# An antibody Fv against a helical surface of a Helicobacter DUF7768 protein

A helical surface that mixes nonpolar and charged side chains makes competing demands: a binder must cover the hydrocarbon without leaving buried charges unpaired. Such a site occurs on the target here, a DUF7768 domain-containing protein from Helicobacter, whose sequence may represent a single domain.

Target sequence: MEEPKLICYVASPVKNILELENYTPKAWQRVMDMAESGCREVKERGYIPLSPVLLFAKVYCEEKQREEALKDGLALLAKCHCFYEVKSAYKSEGVAKEREVAIDLGLALLN

Starting antibody Fv: VH: EVQLVESGGGLVQPGGSLRLSCAASEFIDDSYSMSWVRQAPGKGLEWVSVILYLDLTFYADSVKGRFTISRDSSKNTLYLQMNSLRAEDTAVYYCARKRLAGELEYWGQGTLVTVSS VL: DIQMTQPPSPLFASVGDRVTITCRASQSVNDRLAWYQQKPGKAPKLLIYKASNLKSGVPSRFSGSGSETEFTLTISSLQPDDFATYYCQQSFKLPWTFGQGTKVEIK

Co-folded model of the target and the binder:
């Protein structure tokens, strides 16, 4: 029986982009576009992409539920097999911390 | 340099409970990752539990459901609550700070837990 | 779980000897392999991380090699301070697991 495709957690910046552009709809669109770009790259490599950004954007309120979303994202990370960091000019402490957890859990780092 | 000091070990009967503490001498500014490792007398090392970023926790199967790792950041202290203790839990318990890839860079001196009737 | 296997203890050696200790993983752990030294009554001390990287402050006579499933710790010229027990540990996947240890004793 063939194994199912591996699930890859797609990490991308959110807060850094939103703060630089004052939480405008354009800033949100850039956040979503980066997450989508990462997911497409991962999918093209033969993995099942999982982006907490895309998954949570319409379910969690960034202003009131950010900490809950971060914790739930890490719980999802712990269920993944691989980790992919969307390349960007934005320095994200959140993405860096997620990468450290992925290393601790033995996820395969695609980049 | 980080110094770690464990305390709270002692003699306890099977079925009993004990709480271990690990005090860190310096603030660890970019690490949420701490671990417990134990060593039965005359035996090798066994990983017990880890607490990671945002208090994500994991346990060895042998202690899952009985032990709880936690921390109090305001006191720079790591805890291990041990319930339903068994004779096979007898060991020196070390706390350790994780480096990047699960390597344990700094270790305390250990505290002995003896579970005996 | 990933099992880590080391040769049986003790390993007898004399000061000045080249000592090699092997560690085998039951499945690939890539380069996520650490070596620790432990002396009686003391906590383990990290020597090598990521299979071959020497921790700062560890004497250069210690070296590590290998990848995937086969790893080696080498002490190029054994010193009196090196009589101790050595553990390998994989940090590739939880639960992190240690080898059973190899004690280096005076011949």
């Amino acid at each position: 029986m063939e194994e199912p495709k591996l699930i890859c957690y797609v990490a991308s910046p959110v807060k850094n982009i939103l703060e630089l552009e004052n939480y405008t709809p354009k800033a949100w669109q850039r956040v979503m576009d980066m997450a989508e770009s990462g997911c497409r790259e991962v999918k093209e490599r033969g993995y099942i992409p999982l982006s907490p950004v895309l998954l949570f954007a319409k379910v969690y309120c960034e202003e009131k539920q950010r900490e809950e979303a971060l914790k739930d994202g890490l719980a999802l990370l712990a269920k993944c097999h691989c980790f992919y960091e969307v390349k960007s000019a934005y320095k994200s402490e959140g993405v860096a911390k997620e990468r450290e957890v992925a290393i601790d859990l033995g996820l395969a780092l695609l980049n | 340099e980080v110094q770690l000091v464990e305390s709270g070990g002692g003699l306890v009967q099977p079925g009993g409970s004990l709480r271990l503490s690990c005090a860190a001498s310096e603030f660890i500014d970019d690490s949420y990752s701490m671990s417990w490792v134990r060593q039965a007398p005359g035996k090798g090392l066994e990983w017990v539990s880890v607490i990671l970023y945002l208090d994500l926790t994991f346990y060895a199967d042998s202690v899952k459901g009985r032990f709880t790792i936690s921390r109090d950041s305001s006191k720079n202290t790591l805890y291990l609550q041990m319930n339903s203790l068994r004779a096979e839990d007898t060991a020196v318990y070390y706390c350790a700070r994780k480096r990047l890839a699960g390597e344990l860079e700094y270790w305390g001196q250990g505290t002995l837990v003896t579970v005996s009737s | 779980d990933i099992q880590m296997t080391q040769p049986p203890s003790p390993l007898f050696a004399s000061v000045g000897d080249r000592v090699t200790i092997t560690c085998r993983a039951s499945q690939s752990v890539n380069d996520r392999l650490a070596w620790y030294q432990q002396k009686p009554g003391k906590a383990p001390k990290l020597l090598i991380y990521k299979a071959s990287n020497l921790k700062s402050g560890v004497p250069s006579r210690f070296s590590g090699s290998g990848s995937e499933t086969e790893f080696t710790l080498t002490i190029s010229s054994l010193q009196p301070d090196d009589f101790a027990t050595y553990y390998c540990q994989q940090s590739f996947k939880l639960p992190w697991t240690f080898g059973q240890g190899t004690k280096v004793e005076i011949k």

All structures are computed, and candidates are judged by predicted interface quality rather than measured affinity. Binder residues carry H: for the heavy chain or L: for the light chain, numbered sequentially along each; unprefixed residues belong to the target. Each candidate is made from, and compared with, the best design so far, called the template.

## The loops around Asp104

In the starting model, H:Lys98 forms a salt bridge with Asp104, and H:Leu52 and L:Trp96 lie against the same residue. The first candidate changes H:Gly102 to Ile, in CDR-H3, where the glycine only grazes Asp104. The verdict on this variant is weaker predicted binding. Isoleucine finds no lasting target contact, and its branched side chain may restrict a loop conformation that glycine allows.

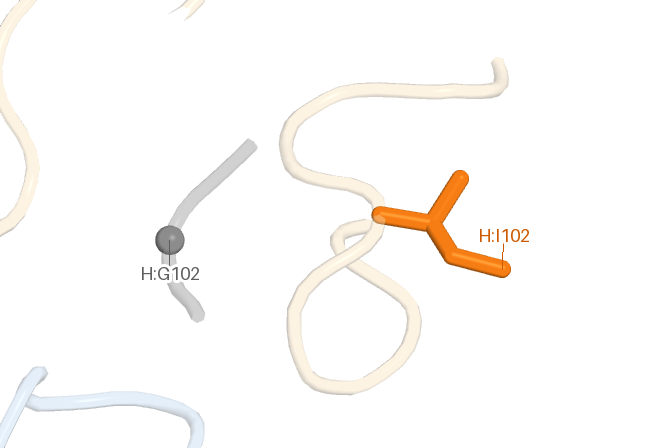
H:Gly102 to Ile, with the old binder laid onto the new pose and no target residue near enough to draw; close-ups show old side chains in gray, new ones in orange and target residues in blue. In every panel, a dashed line is a polar contact in that particular model; some don't hold up in repeat predictions, and the text doesn't count them.

The next candidate combines H:Leu52 to Met, H:Ala101 to Met and L:Arg32 to Ile. The leucine rests on Asp104, the alanine brushes Ile103 and Asp104, and the arginine brushes Ile103 and Leu109. If these mutations were made, predicted binding would be severely compromised. No reliable pose emerges. Long methionines could crowd Asp104, but no single cause can be assigned.

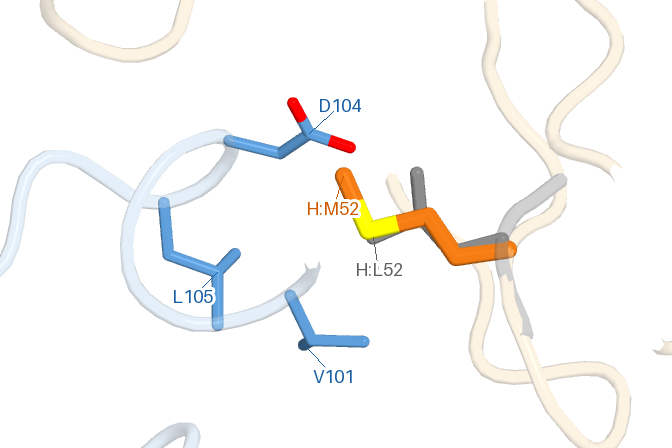
H:Leu52 to Met, shown with Val101, Asp104 and Leu105.

Another combines H:Asp30 to Asn, H:Leu56 to Arg and L:Phe92 to Ile. The aspartate has no stable contact, the leucine lightly touches Leu74 and Val101, and the phenylalanine's backbone hydrogen-bonds to that of Gly106. The set is predicted to impair binding greatly, and the pose becomes uncertain. Placing a charge beside nonpolar target residues is one plausible cost.

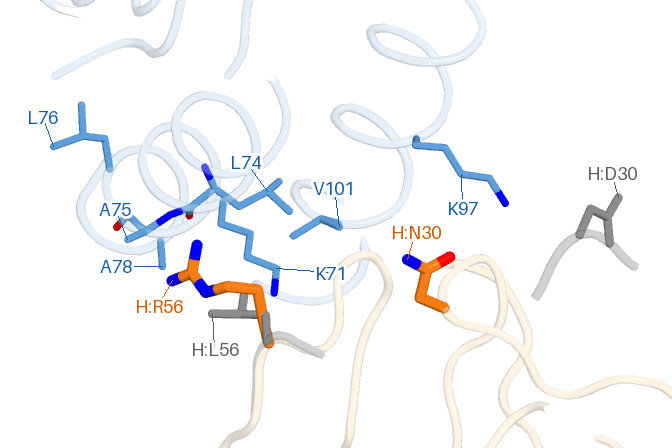
H:Leu56 to Arg and H:Asp30 to Asn, laid onto the earlier pose, with target residues including Lys71, Leu74 and Val101.

H:Leu52 to Thr is then paired with L:Ser91 to Leu, replacing a contact with Asp104 and a marginal one with Ile103, respectively. The forecast for this variant is far worse binding, with no dependable pose. Leucine's shape may matter at H:52, although neither replacement there is tested alone.

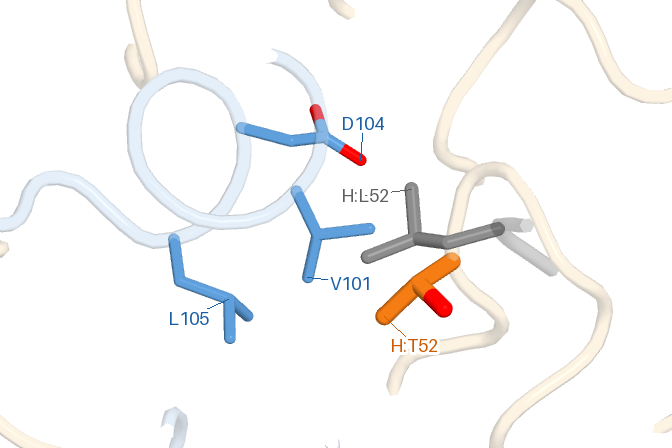
H:Leu52 to Thr, shown with Val101, Asp104 and Leu105.

H:Leu100 to Phe alters a CDR-H3 residue that skims Glu100, Ile103 and Asp104. With this mutation, predicted binding would be about the same, and the template stands. The ring makes no persistent contact, while L:Leu94 settles against Leu105. The extra hydrophobic area apparently finds nothing to cover.

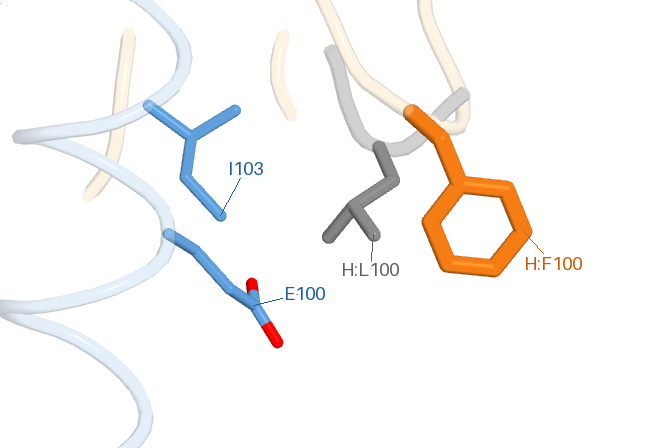
H:Leu100 to Phe, shown with Glu100 and Ile103.

H:Ser33 to Asn, H:Gly102 to Phe and L:Leu94 to Glu come together. All the original residues graze Asp104, and the leucine also grazes Leu105. The combination is expected to weaken binding sharply, leaving no trustworthy pose. Bulk at H:102 is again suspect, as is a new carboxylate near Asp104.

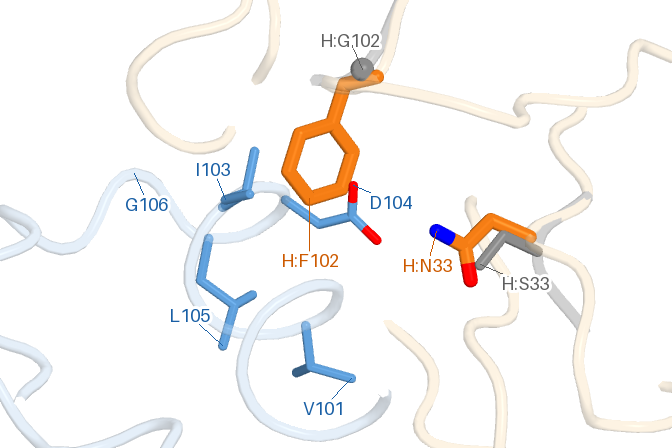
H:Gly102 to Phe and H:Ser33 to Asn, laid onto the earlier pose, with target residues including Val101, Asp104 and Leu105.

## CDR-H2 and the patch around Leu74

H:Leu54 lies against Leu70, Lys71 and Leu74. One candidate changes H:Leu54 to Ile, along with L:Phe92 to Tyr at the backbone link to Gly106. The prediction for this variant is much poorer binding, and its placement is unresolved. Both mutations look conservative, but moving a branch toward the backbone or adding a hydroxyl could each disturb a close fit.

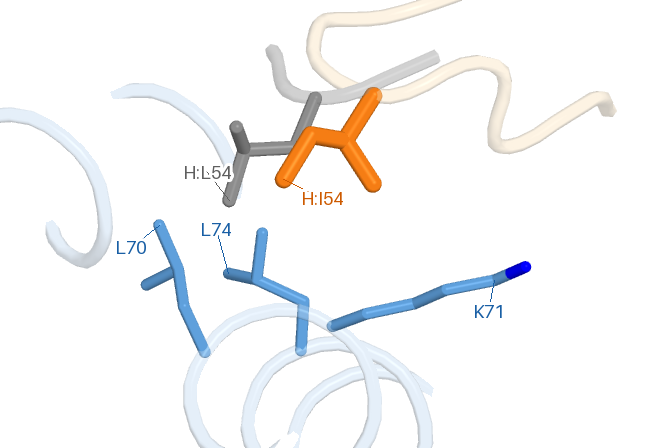
H:Leu54 to Ile, shown with Leu70, Lys71 and Leu74.

H:Ser31 to Ile and H:Tyr53 to Ile follow. The serine just reaches Lys97, whereas the tyrosine spreads over Leu74, Lys97 and Val101. If both were made, modelled binding would fall steeply. No convincing pose remains. Isoleucine probably cannot cover what the broad ring does, though the serine mutation may contribute.

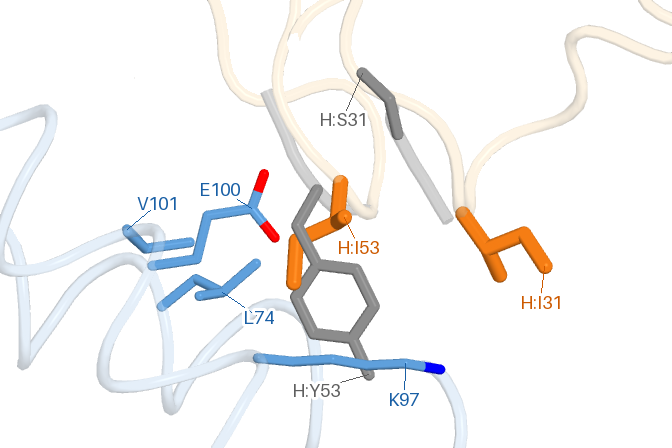
H:Tyr53 to Ile and H:Ser31 to Ile, shown with Leu74, Lys97, Glu100 and Val101.

H:Leu56 to His revisits, on its own, the light contact with Leu74 and Val101. It is predicted to impair binding severely, and the complex cannot be placed with confidence. Together with the arginine candidate, this suggests that polar groups suit the nonpolar patch poorly, even where the original contact is slight.

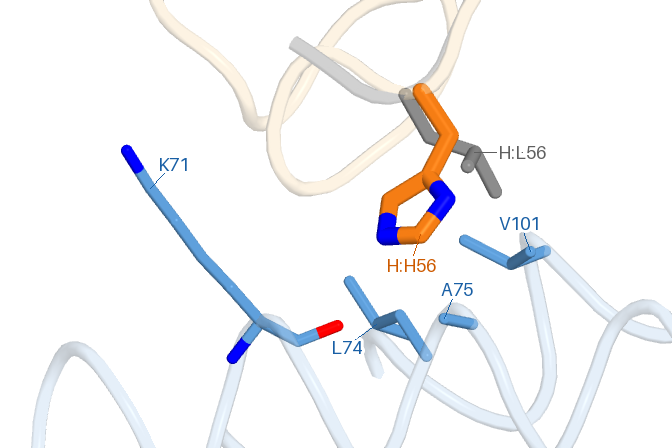
H:Leu56 to His, laid onto the earlier pose, with Lys71, Leu74, Ala75 and Val101.

## CDR-L3 and its neighbours at the helix end

L:Leu94 to Pro changes a CDR-L3 residue in glancing contact with Asp104 and Leu105. This variant is computed to bind the target better, and it becomes the template. Proline sits against Leu105, L:Phe92 adds packing to its hydrogen bond with Gly106, and H:Ala101 gains a backbone hydrogen bond to Asp104. The ring plausibly steadies the loop while offering a compact nonpolar surface, which the earlier glutamate could not.

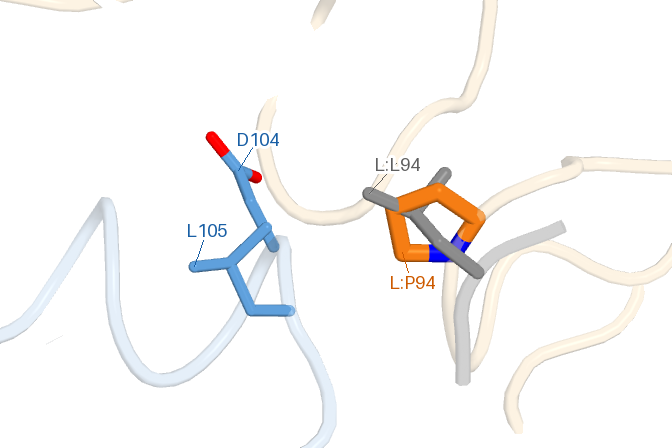
L:Leu94 to Pro, shown with Asp104 and Leu105.

H:Lys98 to Asp and L:Phe92 to Asn then alter the salt bridge to Asp104 and the contacts with Gly106. Were these mutations made, predicted binding would suffer greatly. No credible pose is found. Exchanging attraction for repulsion at Asp104 is the likeliest reason, although every candidate that replaces L:Phe92 also fares badly.

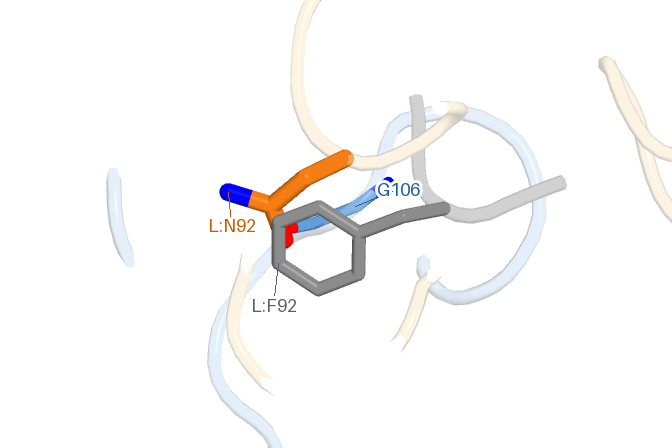
L:Phe92 to Asn, shown with Gly106.

L:Asn30 to Gly accompanies L:Trp96 to Phe. The asparagine has no regular contact; in this template the tryptophan lies against Asp104 and hydrogen-bonds to its backbone. The pair is predicted to improve binding, and both mutations are carried forward. Glycine makes no lasting contact, and phenylalanine loses the hydrogen bond and only brushes Asp104, but L:Lys93 now meets Leu105. A smaller ring may let the loop settle, though the credit cannot be divided.

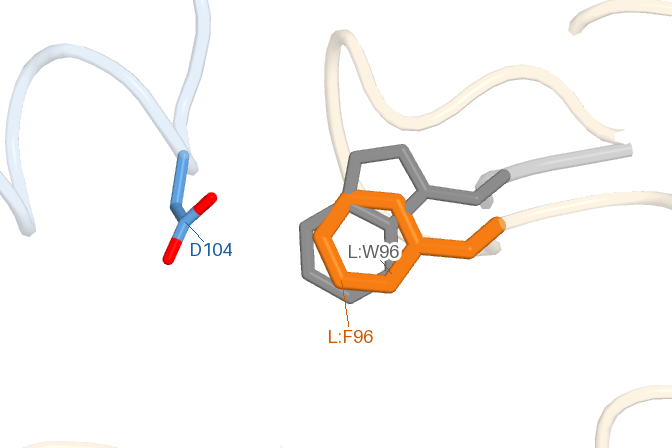
L:Trp96 to Phe, shown with Asp104.

H:Phe58 to Tyr adds a hydroxyl to the CDR-H2 ring that rests on Leu105. The outlook for this variant is far weaker predicted binding, with no secure pose. The hydroxyl may lack room, or be buried without a hydrogen-bond partner.

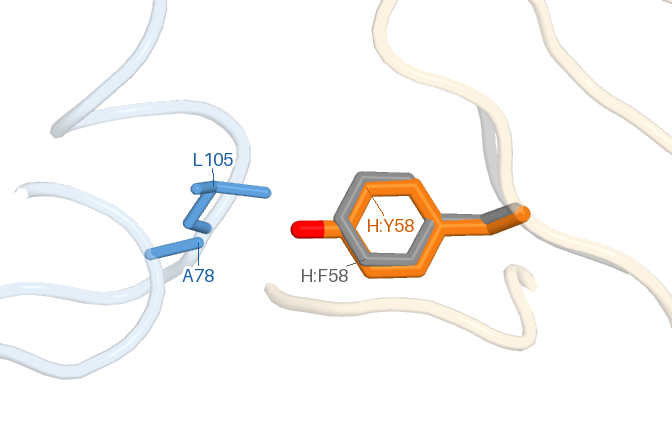
H:Phe58 to Tyr, laid onto the earlier pose, with Ala78 and Leu105.

H:Ser33 to Gly removes a CDR-H1 side chain that now has no consistent target contact. If it were made, binding would be expected to weaken, so the serine stays. Glycine makes no such contact either, and the contacts do not explain the loss.

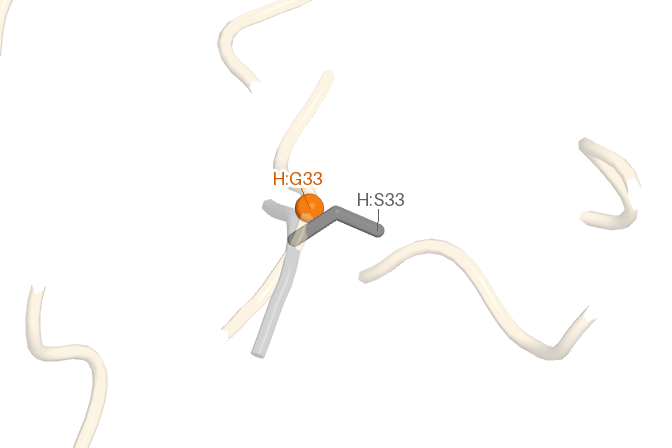
H:Ser33 to Gly, with no target residue near enough to draw.

H:Glu103 to Pro, L:Ser91 to Asn and L:Lys93 to Arg are combined. Of the old residues, only the lysine holds a steady contact, with Leu105. These mutations are predicted to strengthen binding, and all are kept. Arginine maintains the Leu105 contact, asparagine grazes Asp104, and proline stays clear of the target. A stiffer CDR-H3 or less negative charge facing an acidic site could help, but no mutation is isolated.

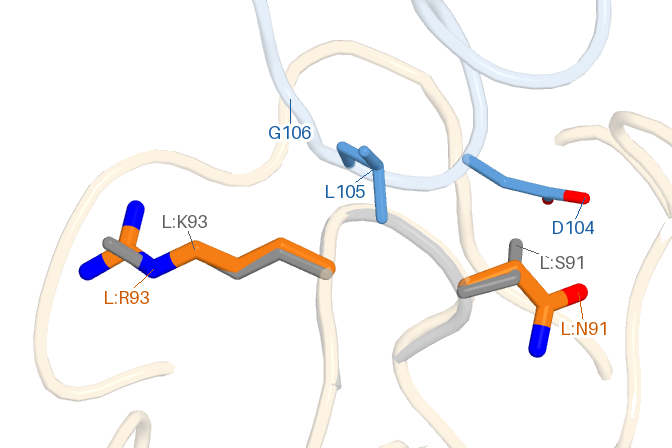
L:Lys93 to Arg and L:Ser91 to Asn, shown with Asp104, Leu105 and Gly106.

## What the surface asks of a binder

This last template is the best design overall, with a confidently modelled interface and far better predicted binding than the start. It carries H:Glu103 to Pro, L:Asn30 to Gly, L:Ser91 to Asn, L:Lys93 to Arg, L:Leu94 to Pro and L:Trp96 to Phe.

Final sequences: VH: EVQLVESGGGLVQPGGSLRLSCAASEFIDDSYSMSWVRQAPGKGLEWVSVILYLDLTFYADSVKGRFTISRDSSKNTLYLQMNSLRAEDTAVYYCARKRLAGPLEYWGQGTLVTVSS VL: DIQMTQPPSPLFASVGDRVTITCRASQSVGDRLAWYQQKPGKAPKLLIYKASNLKSGVPSRFSGSGSETEFTLTISSLQPDDFATYYCQQNFRPPFTFGQGTKVEIK

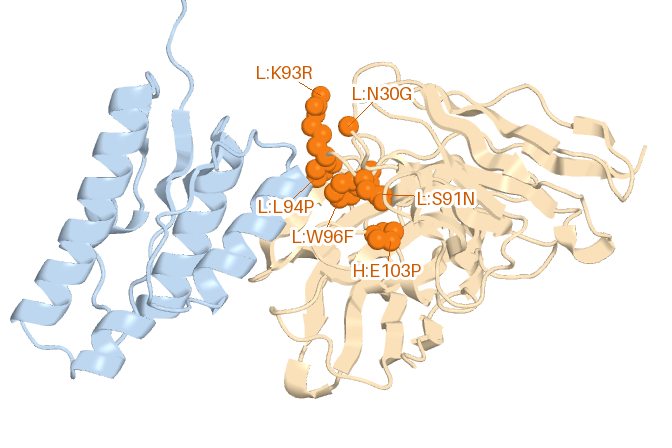
The final complex, with the target in pale blue, the binder in pale orange and side chains that differ from the start as orange spheres.

The predictions favor a positive partner for Asp104 at H:Lys98, supported by the H:Ala101 backbone and the ring of L:Phe96. H:Leu100 and H:Ala101 cover neighbouring Glu100. Around Leu74, they favor the aromatic H:Tyr53 and the aliphatic H:Leu54 and H:Leu56. Leu105 is met by H:Phe58, L:Pro94 and L:Arg93, while L:Phe92 holds Gly106 through its backbone. Of the adopted mutations, only L:Leu94 to Pro is shown to help by itself.

The models argue against polar groups at H:56, a hydroxyl at H:58, bulk at H:102 and glycine at H:33. Less directly, they discourage replacing H:Leu52 or L:Phe92 and adding acids near Asp104. H:Asp30 remains close to the like charge of Glu67, a possible liability never tested alone.